# Improving a minibinder against a VapC family toxin, mutant by mutant

The target is a type II toxin-antitoxin system VapC family toxin from unclassified Geothrix; the sequence shown may be one domain of it.

Target sequence: MKRFLLDSNVCIACLRRKPWALKALAGVSRASVAVSPLTVGELVIGAHLSEDPNRELSKVEEFLRPIQVLPFGREEAYQWAALDAQLRRLGNRIETEDAMIAATALAHEMILVTGNTKHFNRVKGLKVVDWEHHPPKGGSGS

Starting binder, 90 residues: GPREIIDEAKEKLDKLISQIENGELDLNQAIDKGSAVYDLLDELEDMGVMDKEYEEVLKKVNKTMAKFFAEELAGEPENPVVVLFRPHLN

In silico complex, binder last:
Amino acid sequence: MKRFLLDSNVCIACLRRKPWALKALAGVSRASVAVSPLTVGELVIGAHLSEDPNRELSKVEEFLRPIQVLPFGREEAYQWAALDAQLRRLGNRIETEDAMIAATALAHEMILVTGNTKHFNRVKGLKVVDWEHHPPKGGSGS
Amino acid sequence: GPREIIDEAKEKLDKLISQIENGELDLNQAIDKGSAVYDLLDELEDMGVMDKEYEEVLKKVNKTMAKFFAEELAGEPENPVVVLFRPHLN
């Protein structure tokens, strides 16, 4: 079973109910989708900064409730260090938050779902998909 | 302006409700039409216009979409898209 790690922009598109995001979500099972703690933090920061923080936080919490939040512990840190060092050697360093999300995907053998495929394609071994332009097929029935 | 945007959102929402009640929409079509309403509400929100009328349209489209998803995905009640609209089946 394919497993997907959603980046923050994908989650924001879901919260904004963009059609590509809703169609993608309807096409995958709950068990196949996860987020990193970095994504959780970014969504909650956005809620705190909104015009109605309690309302926005409630929306974020409901969205996250059925979704697994993966850890960022020792395994993820080792992956992050290895990929960041490799990117530095190649002169292709990416922002720390992005590298940590990529490391989470690598550590858990997940496909990173992002619209920023050019950015993440620099990371060796990382599988990346852009659900806006390549929606998941929704399993067996098609 | 905001008046034109909210009026268009109401019109699109009324049509969406009618099409759902008449069985005219599949899942993807309902998502497209529901998202068109949400896009207009997003424009109002970006302008800081989140008055009572905005909230009434938002609540109604959420309820409409929640009911639609609950029926269309009845075998998958924990699908994130169902939870996102907070079906009132609880």

Every structure and every effect described here is computed by a structural model, not measured: likely, but unverified.

## 1. S35H + F85G

This mutant carries two substitutions in the binder. Ser35, on helix 2, hydrogen-bonds to the backbone of the target's Arg17 and rests against its Pro19. Phe85, on helix 4, lies against the target's Arg17 and Leu22.

The pair is predicted to weaken binding, so the starting design remains the reference. The model does not settle on a placement for this mutant, and the new contacts can't be read. A plausible factor is that glycine has no side chain to replace the phenylalanine's hydrophobic surface, but the two changes are not separated.

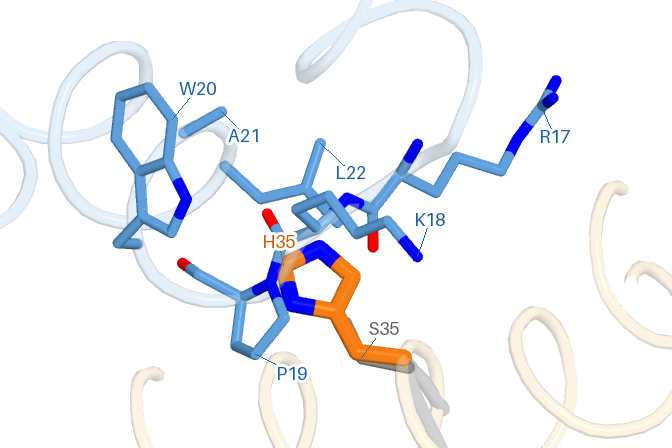
S35H, new side chain in orange and old one in gray, laid onto the earlier design's pose, with target residues including Arg17, Pro19 and Leu22 in blue. Only one of the repeated predictions is pictured each time, with dashes for its possible hydrogen bonds; the discussion ignores those that don't recur across predictions.

## 2. E78Q

Glu78 sits in the loop just before helix 4, where it packs against the target's Arg30 and forms a salt bridge with it. The substitution keeps the side chain's length but removes its charge.

Predicted affinity rises by a large margin, and this mutant becomes the reference. Gln78 now hydrogen-bonds to Arg30. Nearby, binder Asn79 bonds to the backbone of the target's Ala26 and packs against that residue, while binder Glu45 picks up a salt bridge with the target's Lys59. Losing a salt bridge would not by itself suggest a gain, so the benefit may come from these neighboring contacts.

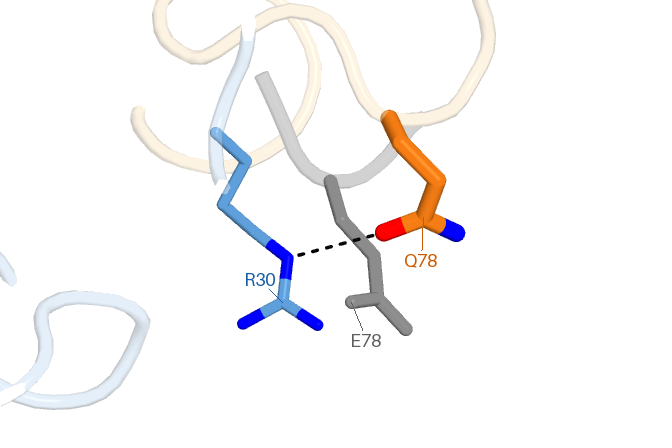
E78Q beside the target's Arg30.

## 3. Y38F + N79F

Tyr38, on helix 2, packs against the target's Arg17. Asn79, in the loop before helix 4, hydrogen-bonds to the backbone of the target's Ala26 and touches that residue. Both become phenylalanine.

The double mutant is expected to be a weaker binder than the reference, which stays in place. Phe38 still covers Arg17. Phe79 reaches a greasy group on the target, Leu25, Val33, Pro66 and Ile67, but the hydrogen bond from Gln78 to Arg30 and the salt bridge from Glu45 to Lys59 both disappear. The new hydrophobic contact probably does not repay those polar losses, though the model can't say which substitution matters more.

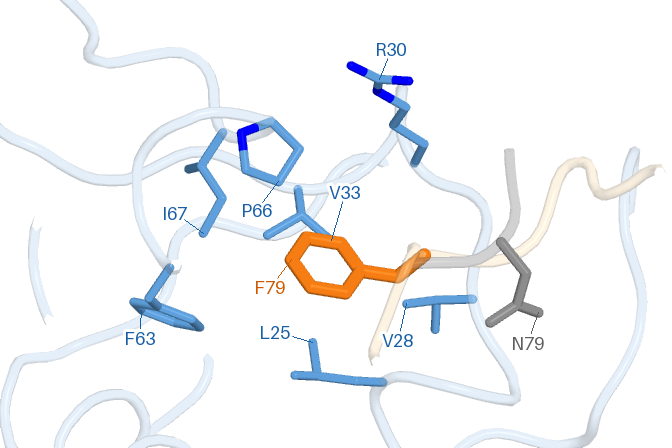
N79F among target residues including Leu25, Val33, Pro66 and Ile67.

## 4. V81Q

Val81, on helix 4, is buried against the target's Leu25 and Ala26. Glutamine is longer and polar.

This substitution is predicted to diminish binding severely, and the reference is unchanged. No reliable placement emerges for the mutant, so its contacts stay unknown. The likely reason is that a polar side chain is poorly suited to a spot lined by hydrophobic residues.

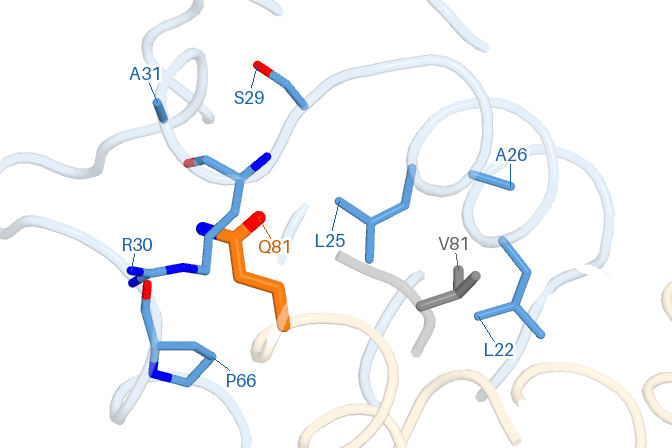
V81Q laid onto the earlier design's pose, near target residues including Leu22, Leu25 and Ala26.

## 5. D42E

Asp42, midway along helix 2, packs against the target's Arg16 and forms a salt bridge with it. Glutamate carries the same charge on a side chain one carbon longer.

Predicted affinity falls sharply; the reference holds. The binder shifts on the target, and Glu42 keeps no steady contact there. The salt bridges from binder Asp39 to the target's Lys18 and from binder Glu45 to Lys59 are lost as well. Since the charge is unchanged, the extra length is the probable culprit.

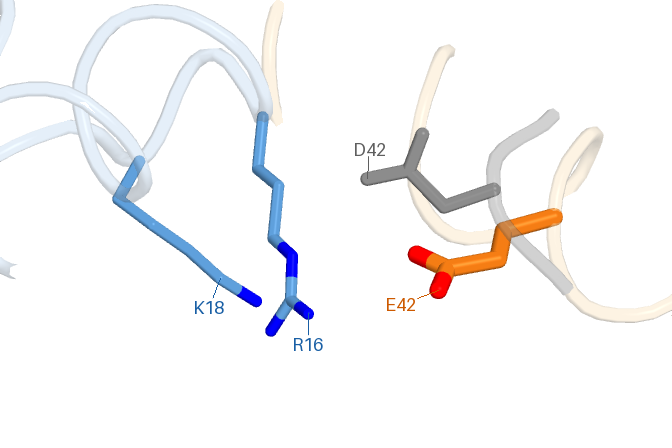
D42E near the target's Arg16 and Lys18.

## 6. M50E + E55Q

Met50, in the loop after helix 2, makes only marginal contact with the target's Asp52 and Arg55. Glu55, on helix 3, forms a salt bridge with Arg55. The mutant puts a charge at the first position and removes one at the second.

It is expected to be a much weaker binder, and the reference stays. Neither new side chain holds a steady contact with the target, and Glu45 loses its salt bridge with Lys59. Neutral Gln55 cannot form the salt bridge that Glu55 made, which probably contributes, but the share owed to M50E is unknown.

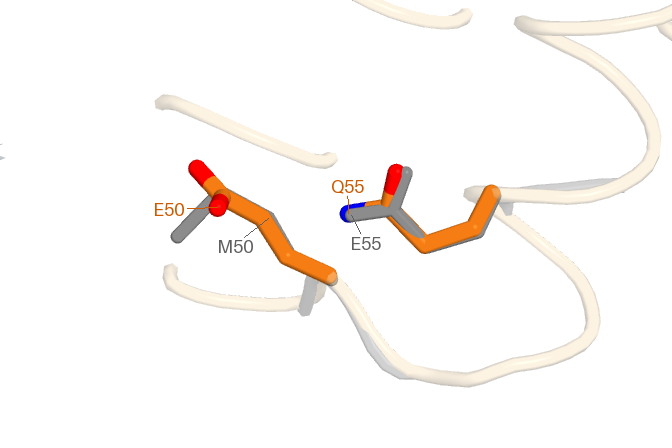
M50E + E55Q, with the old binder laid onto the new pose; no target residue is close enough to be drawn.

## 7. D42N + Y54D

Position 42 is tested again, this time with asparagine, which is about the size of aspartate but uncharged. The reference Asp42 packs against the target's Arg16 and forms a salt bridge with it. The second substitution is at Tyr54, on helix 3, which only grazes the target's Arg55.

Together they are predicted to strengthen binding, a plain improvement, and the double mutant becomes the reference. Asn42 still packs against Arg16 and now hydrogen-bonds to its backbone. Asp54 has no steady contact of its own, while binder Glu45 gains a salt bridge with Arg55. Asparagine apparently can hold this spot without a charge, but the pair does not show how much each change adds.

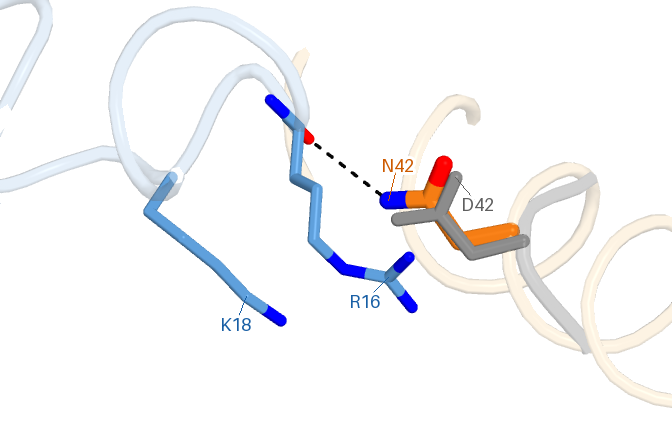
D42N near the target's Arg16 and Lys18.

## 8. V81T

Val81 returns, now replaced by threonine, which is similar in size but carries a hydroxyl group. In the reference, the valine packs against the target's Leu22, Leu25 and Ala26.

Binding is predicted to be far weaker, so the reference is kept. Thr81 gains hydrogen bonds to the backbone of Leu22 and Ala26 and still touches Leu25 and Ala26, but it no longer packs against Leu22. Even a small polar group seems to cost more here than its hydrogen bonds return.

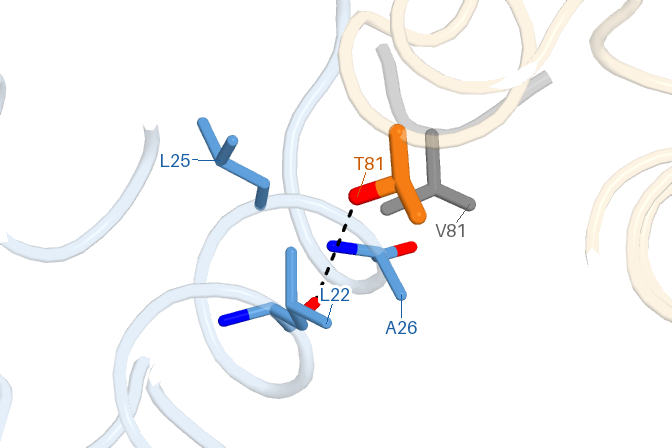
V81T with the target's Leu22, Leu25 and Ala26.

## 9. N28L + E76S

Asn28, near the start of helix 2, packs against the target's Lys23. Glu76, in the loop before helix 4, has no steady contact with the target. The mutant places a hydrophobic leucine at the first position and a small, neutral serine at the second.

Predicted affinity drops by a large margin, and the reference does not change. The model finds no dependable placement, so there are no new contacts to compare. Leucine cannot hydrogen-bond through its side chain, which may suit a charged neighbor such as Lys23 poorly, but E76S could also be responsible.

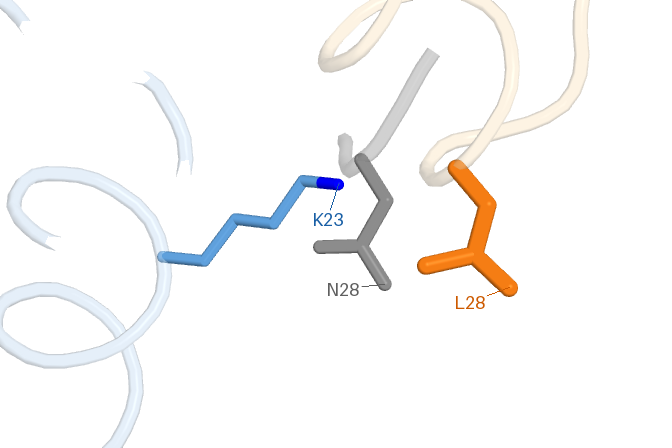
N28L laid onto the earlier design's pose, near the target's Lys23.

## 10. D46E

Asp46, on helix 2, forms a salt bridge with the target's Arg16. Glutamate keeps the charge and adds one carbon.

This mutant is predicted to bind far more weakly than the reference, which stays. Glu46 still makes the salt bridge with Arg16. Elsewhere, binder Leu84 no longer packs against the target's Arg17, and Asn79 now hydrogen-bonds to the backbone of Val28. These modest changes do not clearly explain so large a drop; the longer side chain may simply fit less well.

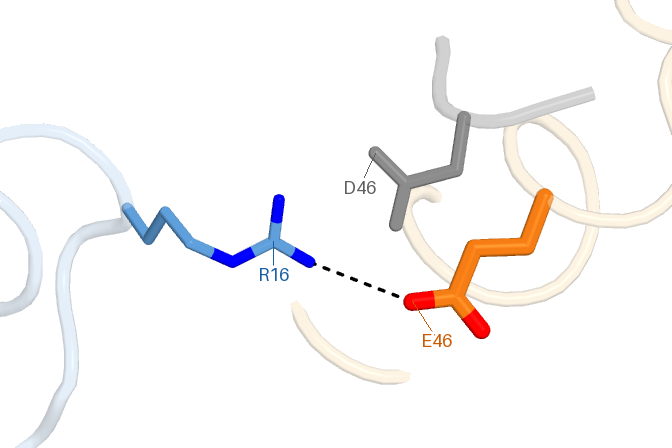
D46E beside the target's Arg16.

## 11. F85D

Phe85, on helix 4, packs against the target's Arg17 and Leu22. Aspartate swaps that aromatic ring for a short, charged side chain.

The substitution is expected to weaken binding greatly, leaving the reference as it was. Asp85 has no steady contact with the target, not even with positively charged Arg17. Asn79 loses its hydrogen bond to the backbone of Ala26, and Pro80 loses its packing on Leu25 and Ser29. The probable cause is the loss of a large hydrophobic surface that a small acid cannot replace.

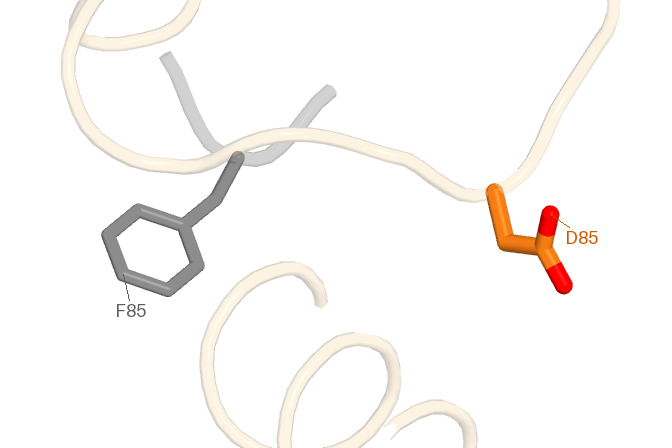
F85D, with the old binder laid onto the new pose; no target residue is close enough to be drawn.

## 12. K12R + D46K

Lys12, on helix 1, has no steady contact with the target, and arginine preserves its positive charge. Asp46, on helix 2, forms a salt bridge with the target's Arg16, and lysine reverses its charge.

The double mutant is predicted to be a far weaker binder, and the reference remains. The binder shifts: neither new side chain touches the target steadily, Asn42 loses its contacts with Arg16, and Asp39 loses its salt bridge with Lys18. A positive charge facing Arg16 should repel it, making D46K the likelier cause, though the pair leaves this unproven.

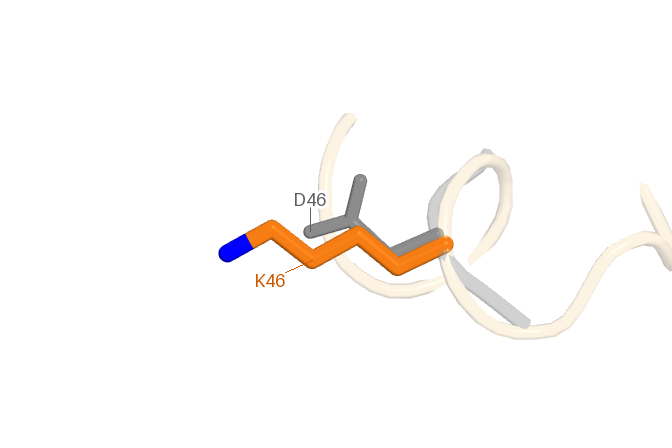
D46K, with the old binder laid onto the new pose; no target residue is close enough to be drawn.

## 13. D32S + L58H

Asp32, on helix 2, forms a salt bridge with the target's Lys23. Leu58, on helix 3, lies at the fringe of the interface and only grazes the target's Arg55. Serine removes the charge at 32, and histidine makes position 58 more polar.

A large loss of affinity is predicted, and the reference is retained. The model gives no trustworthy placement for this mutant. Serine cannot form a salt bridge with Lys23, which offers a reasonable partial explanation, but the effect of L58H is not separated.

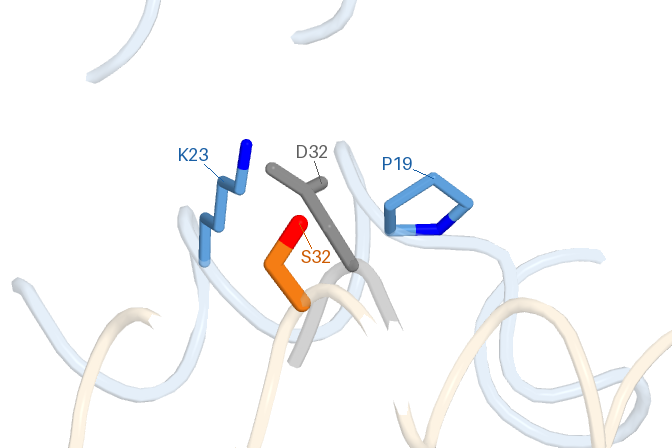
D32S laid onto the earlier design's pose, near the target's Pro19 and Lys23.

## 14. N79W

Here Asn79, whose side chain hydrogen-bonds to the backbone of the target's Ala26, is replaced on its own by a large aromatic residue.

The mutant is predicted to bind far less strongly, so the reference stands. Trp79 packs against the target's Leu25, Arg30, Val33 and Ile67, yet the hydrogen bond to Ala26 is gone and neighboring Pro80 loses its packing on Ser29 and Arg30. The tryptophan's bulk probably disturbs the loop's surroundings more than its added contacts help.

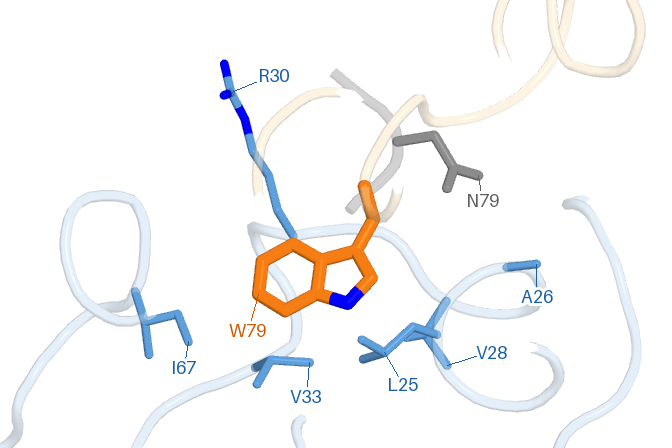
N79W among target residues including Leu25, Arg30, Val33 and Ile67.

## 15. E45D + D46E

These neighbors on helix 2 exchange acids. Glu45 forms salt bridges with the target's Arg55 and Lys59, while sitting close to the like-charged Glu56. Asp46 forms a salt bridge with the target's Arg16.

Predicted affinity falls by a wide margin, and the reference is unchanged. Glu46 keeps its salt bridge with Arg16, but Asp45 loses both of its own and remains near Glu56. The shorter acid at 45 probably falls short of its partners. D46E alone is already predicted to be very costly, so the loss can't be assigned to E45D.

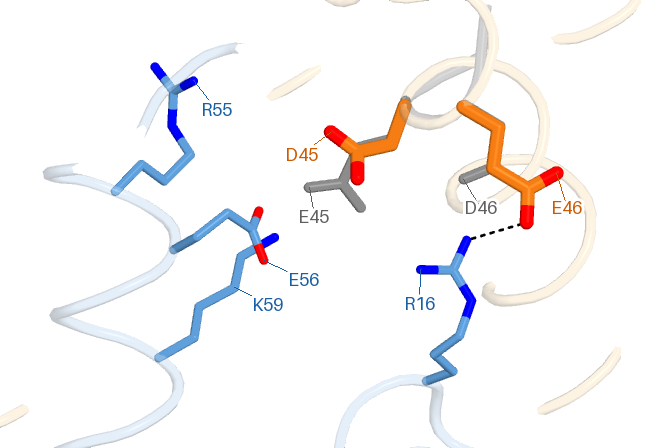
E45D + D46E with the target's Arg16, Arg55, Glu56 and Lys59.

## 16. Q78D

Gln78, in the loop before helix 4, hydrogen-bonds to the target's Arg30. Aspartate is one carbon shorter and negatively charged.

The substitution is predicted to boost binding, a plain gain, and the mutant becomes the reference. Asp78 packs against Arg30 and forms a salt bridge with it. Opposite charges suit this pairing, but Glu78 in the starting design made a salt bridge here too, so side-chain length probably matters as well.

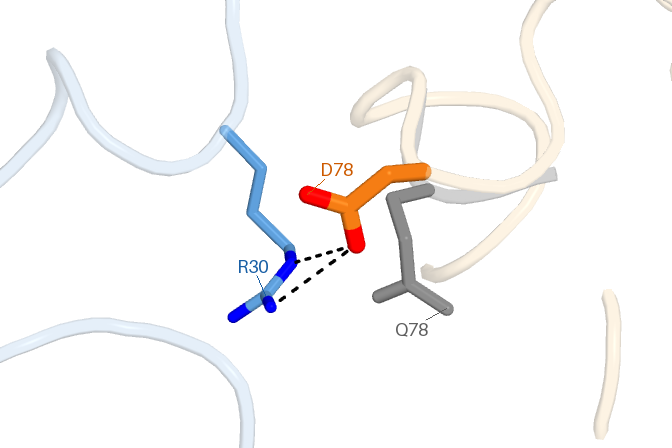
Q78D beside the target's Arg30.

## 17. H88Y

His88, near the end of helix 4, makes only slight contact with the target's Arg17 and Glu62. Tyrosine brings a larger aromatic side chain with a hydroxyl group.

Binding is predicted to be about as strong as before, and the reference is kept. Tyr88 hydrogen-bonds to both Arg17 and Glu62, yet these additions bring no predicted benefit. The contacts alone do not show why.

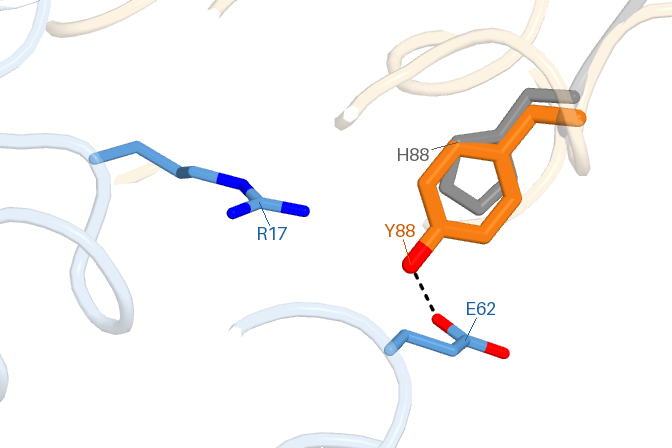
H88Y with the target's Arg17 and Glu62.

## 18. N42D

Asn42, on helix 2, packs against the target's Arg16 and hydrogen-bonds to its backbone. This mutant restores the starting design's aspartate while leaving Asp54 and Asp78 in place.

It is expected to be a far weaker binder, and the reference stays. The binder shifts and Asp42 loses steady contact with the target. Ser35 no longer bonds to the backbone of Arg17, and the salt bridges from Asp39 to Lys18 and from Glu45 to Lys59 go too. The near-identical size of the two side chains suggests that the neutral amide is what suits this position in the current design.

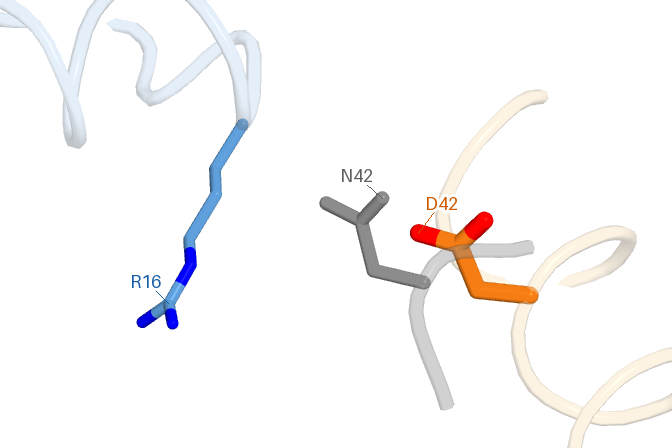
N42D near the target's Arg16.

## 19. Y38Q + P87H

Tyr38, on helix 2, packs against the target's Arg17, and Pro87, on helix 4, packs against its Glu62. Glutamine removes the aromatic ring at 38; histidine puts a polar ring at 87.

This pair is predicted to diminish binding by a large margin, so the reference is not replaced. Gln38 still touches Arg17, and His87 adds a hydrogen bond to Glu62 while keeping its packing. Glu45, however, loses its salt bridge with Arg55. Losing the aromatic surface over Arg17 may contribute, but the contacts do not settle which substitution does the harm.

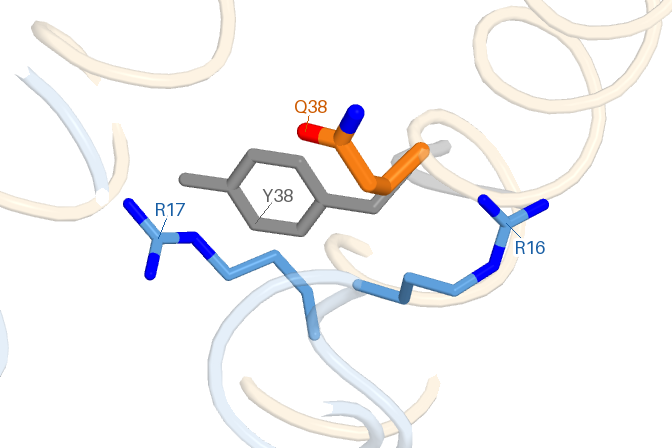
Y38Q near the target's Arg16 and Arg17.

## The final design

The best design is the mutant from trial 16. It differs from the start by D42N, Y54D and E78D, and is predicted to bind far more strongly.

Final binder: GPREIIDEAKEKLDKLISQIENGELDLNQAIDKGSAVYDLLNELEDMGVMDKEDEEVLKKVNKTMAKFFAEELAGEPDNPVVVLFRPHLN

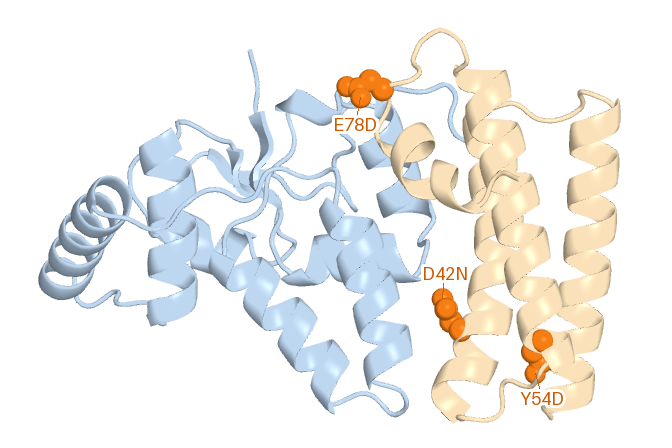
The whole final complex, target in pale blue and binder in pale orange, with the side chains that differ from the start as orange spheres.

## What this target wants from a binder

The target's positive patch asks for precisely sized polar partners. At position 78, facing Arg30, the predictions favor aspartate over glutamine and glutamine over glutamate, although the two comparisons use different backgrounds. At 42, beside Arg16, they favor asparagine: glutamate fails in an earlier design and aspartate in the final one. At 46, aspartate is preferred. Glutamate is predicted to be much worse even though it keeps the salt bridge with Arg16, and lysine also does badly, though only alongside K12R.

Helix 4 needs hydrophobic side chains. Position 81 favors valine against Leu22, Leu25 and Ala26, with threonine and glutamine both costly. Position 85 favors phenylalanine over Arg17 and Leu22; aspartate alone is very costly, and glycine does poorly in a pair. Between the charged and greasy zones, position 79 favors asparagine, which can bond to the target's backbone. Tryptophan is predicted to be much worse there despite more hydrophobic contact, and phenylalanine fares poorly alongside Y38F.

Other lessons are less certain because the substitutions came in pairs. It seems prudent to keep Asp32 facing Lys23, Glu45 facing Arg55 and Lys59, Glu55 facing Arg55, and Tyr38 over Arg17. The separate value of Y54D is unknown, and position 88 appears tolerant of tyrosine.

Overall, the predictions favor short, well-placed polar groups along helix 2 and the loop at 78 and 79, with a hydrophobic face on helix 4. They advise against lengthening an acid merely because its charge is right, putting polar groups at 81, or trading the asparagine at 79 for a bulky aromatic residue.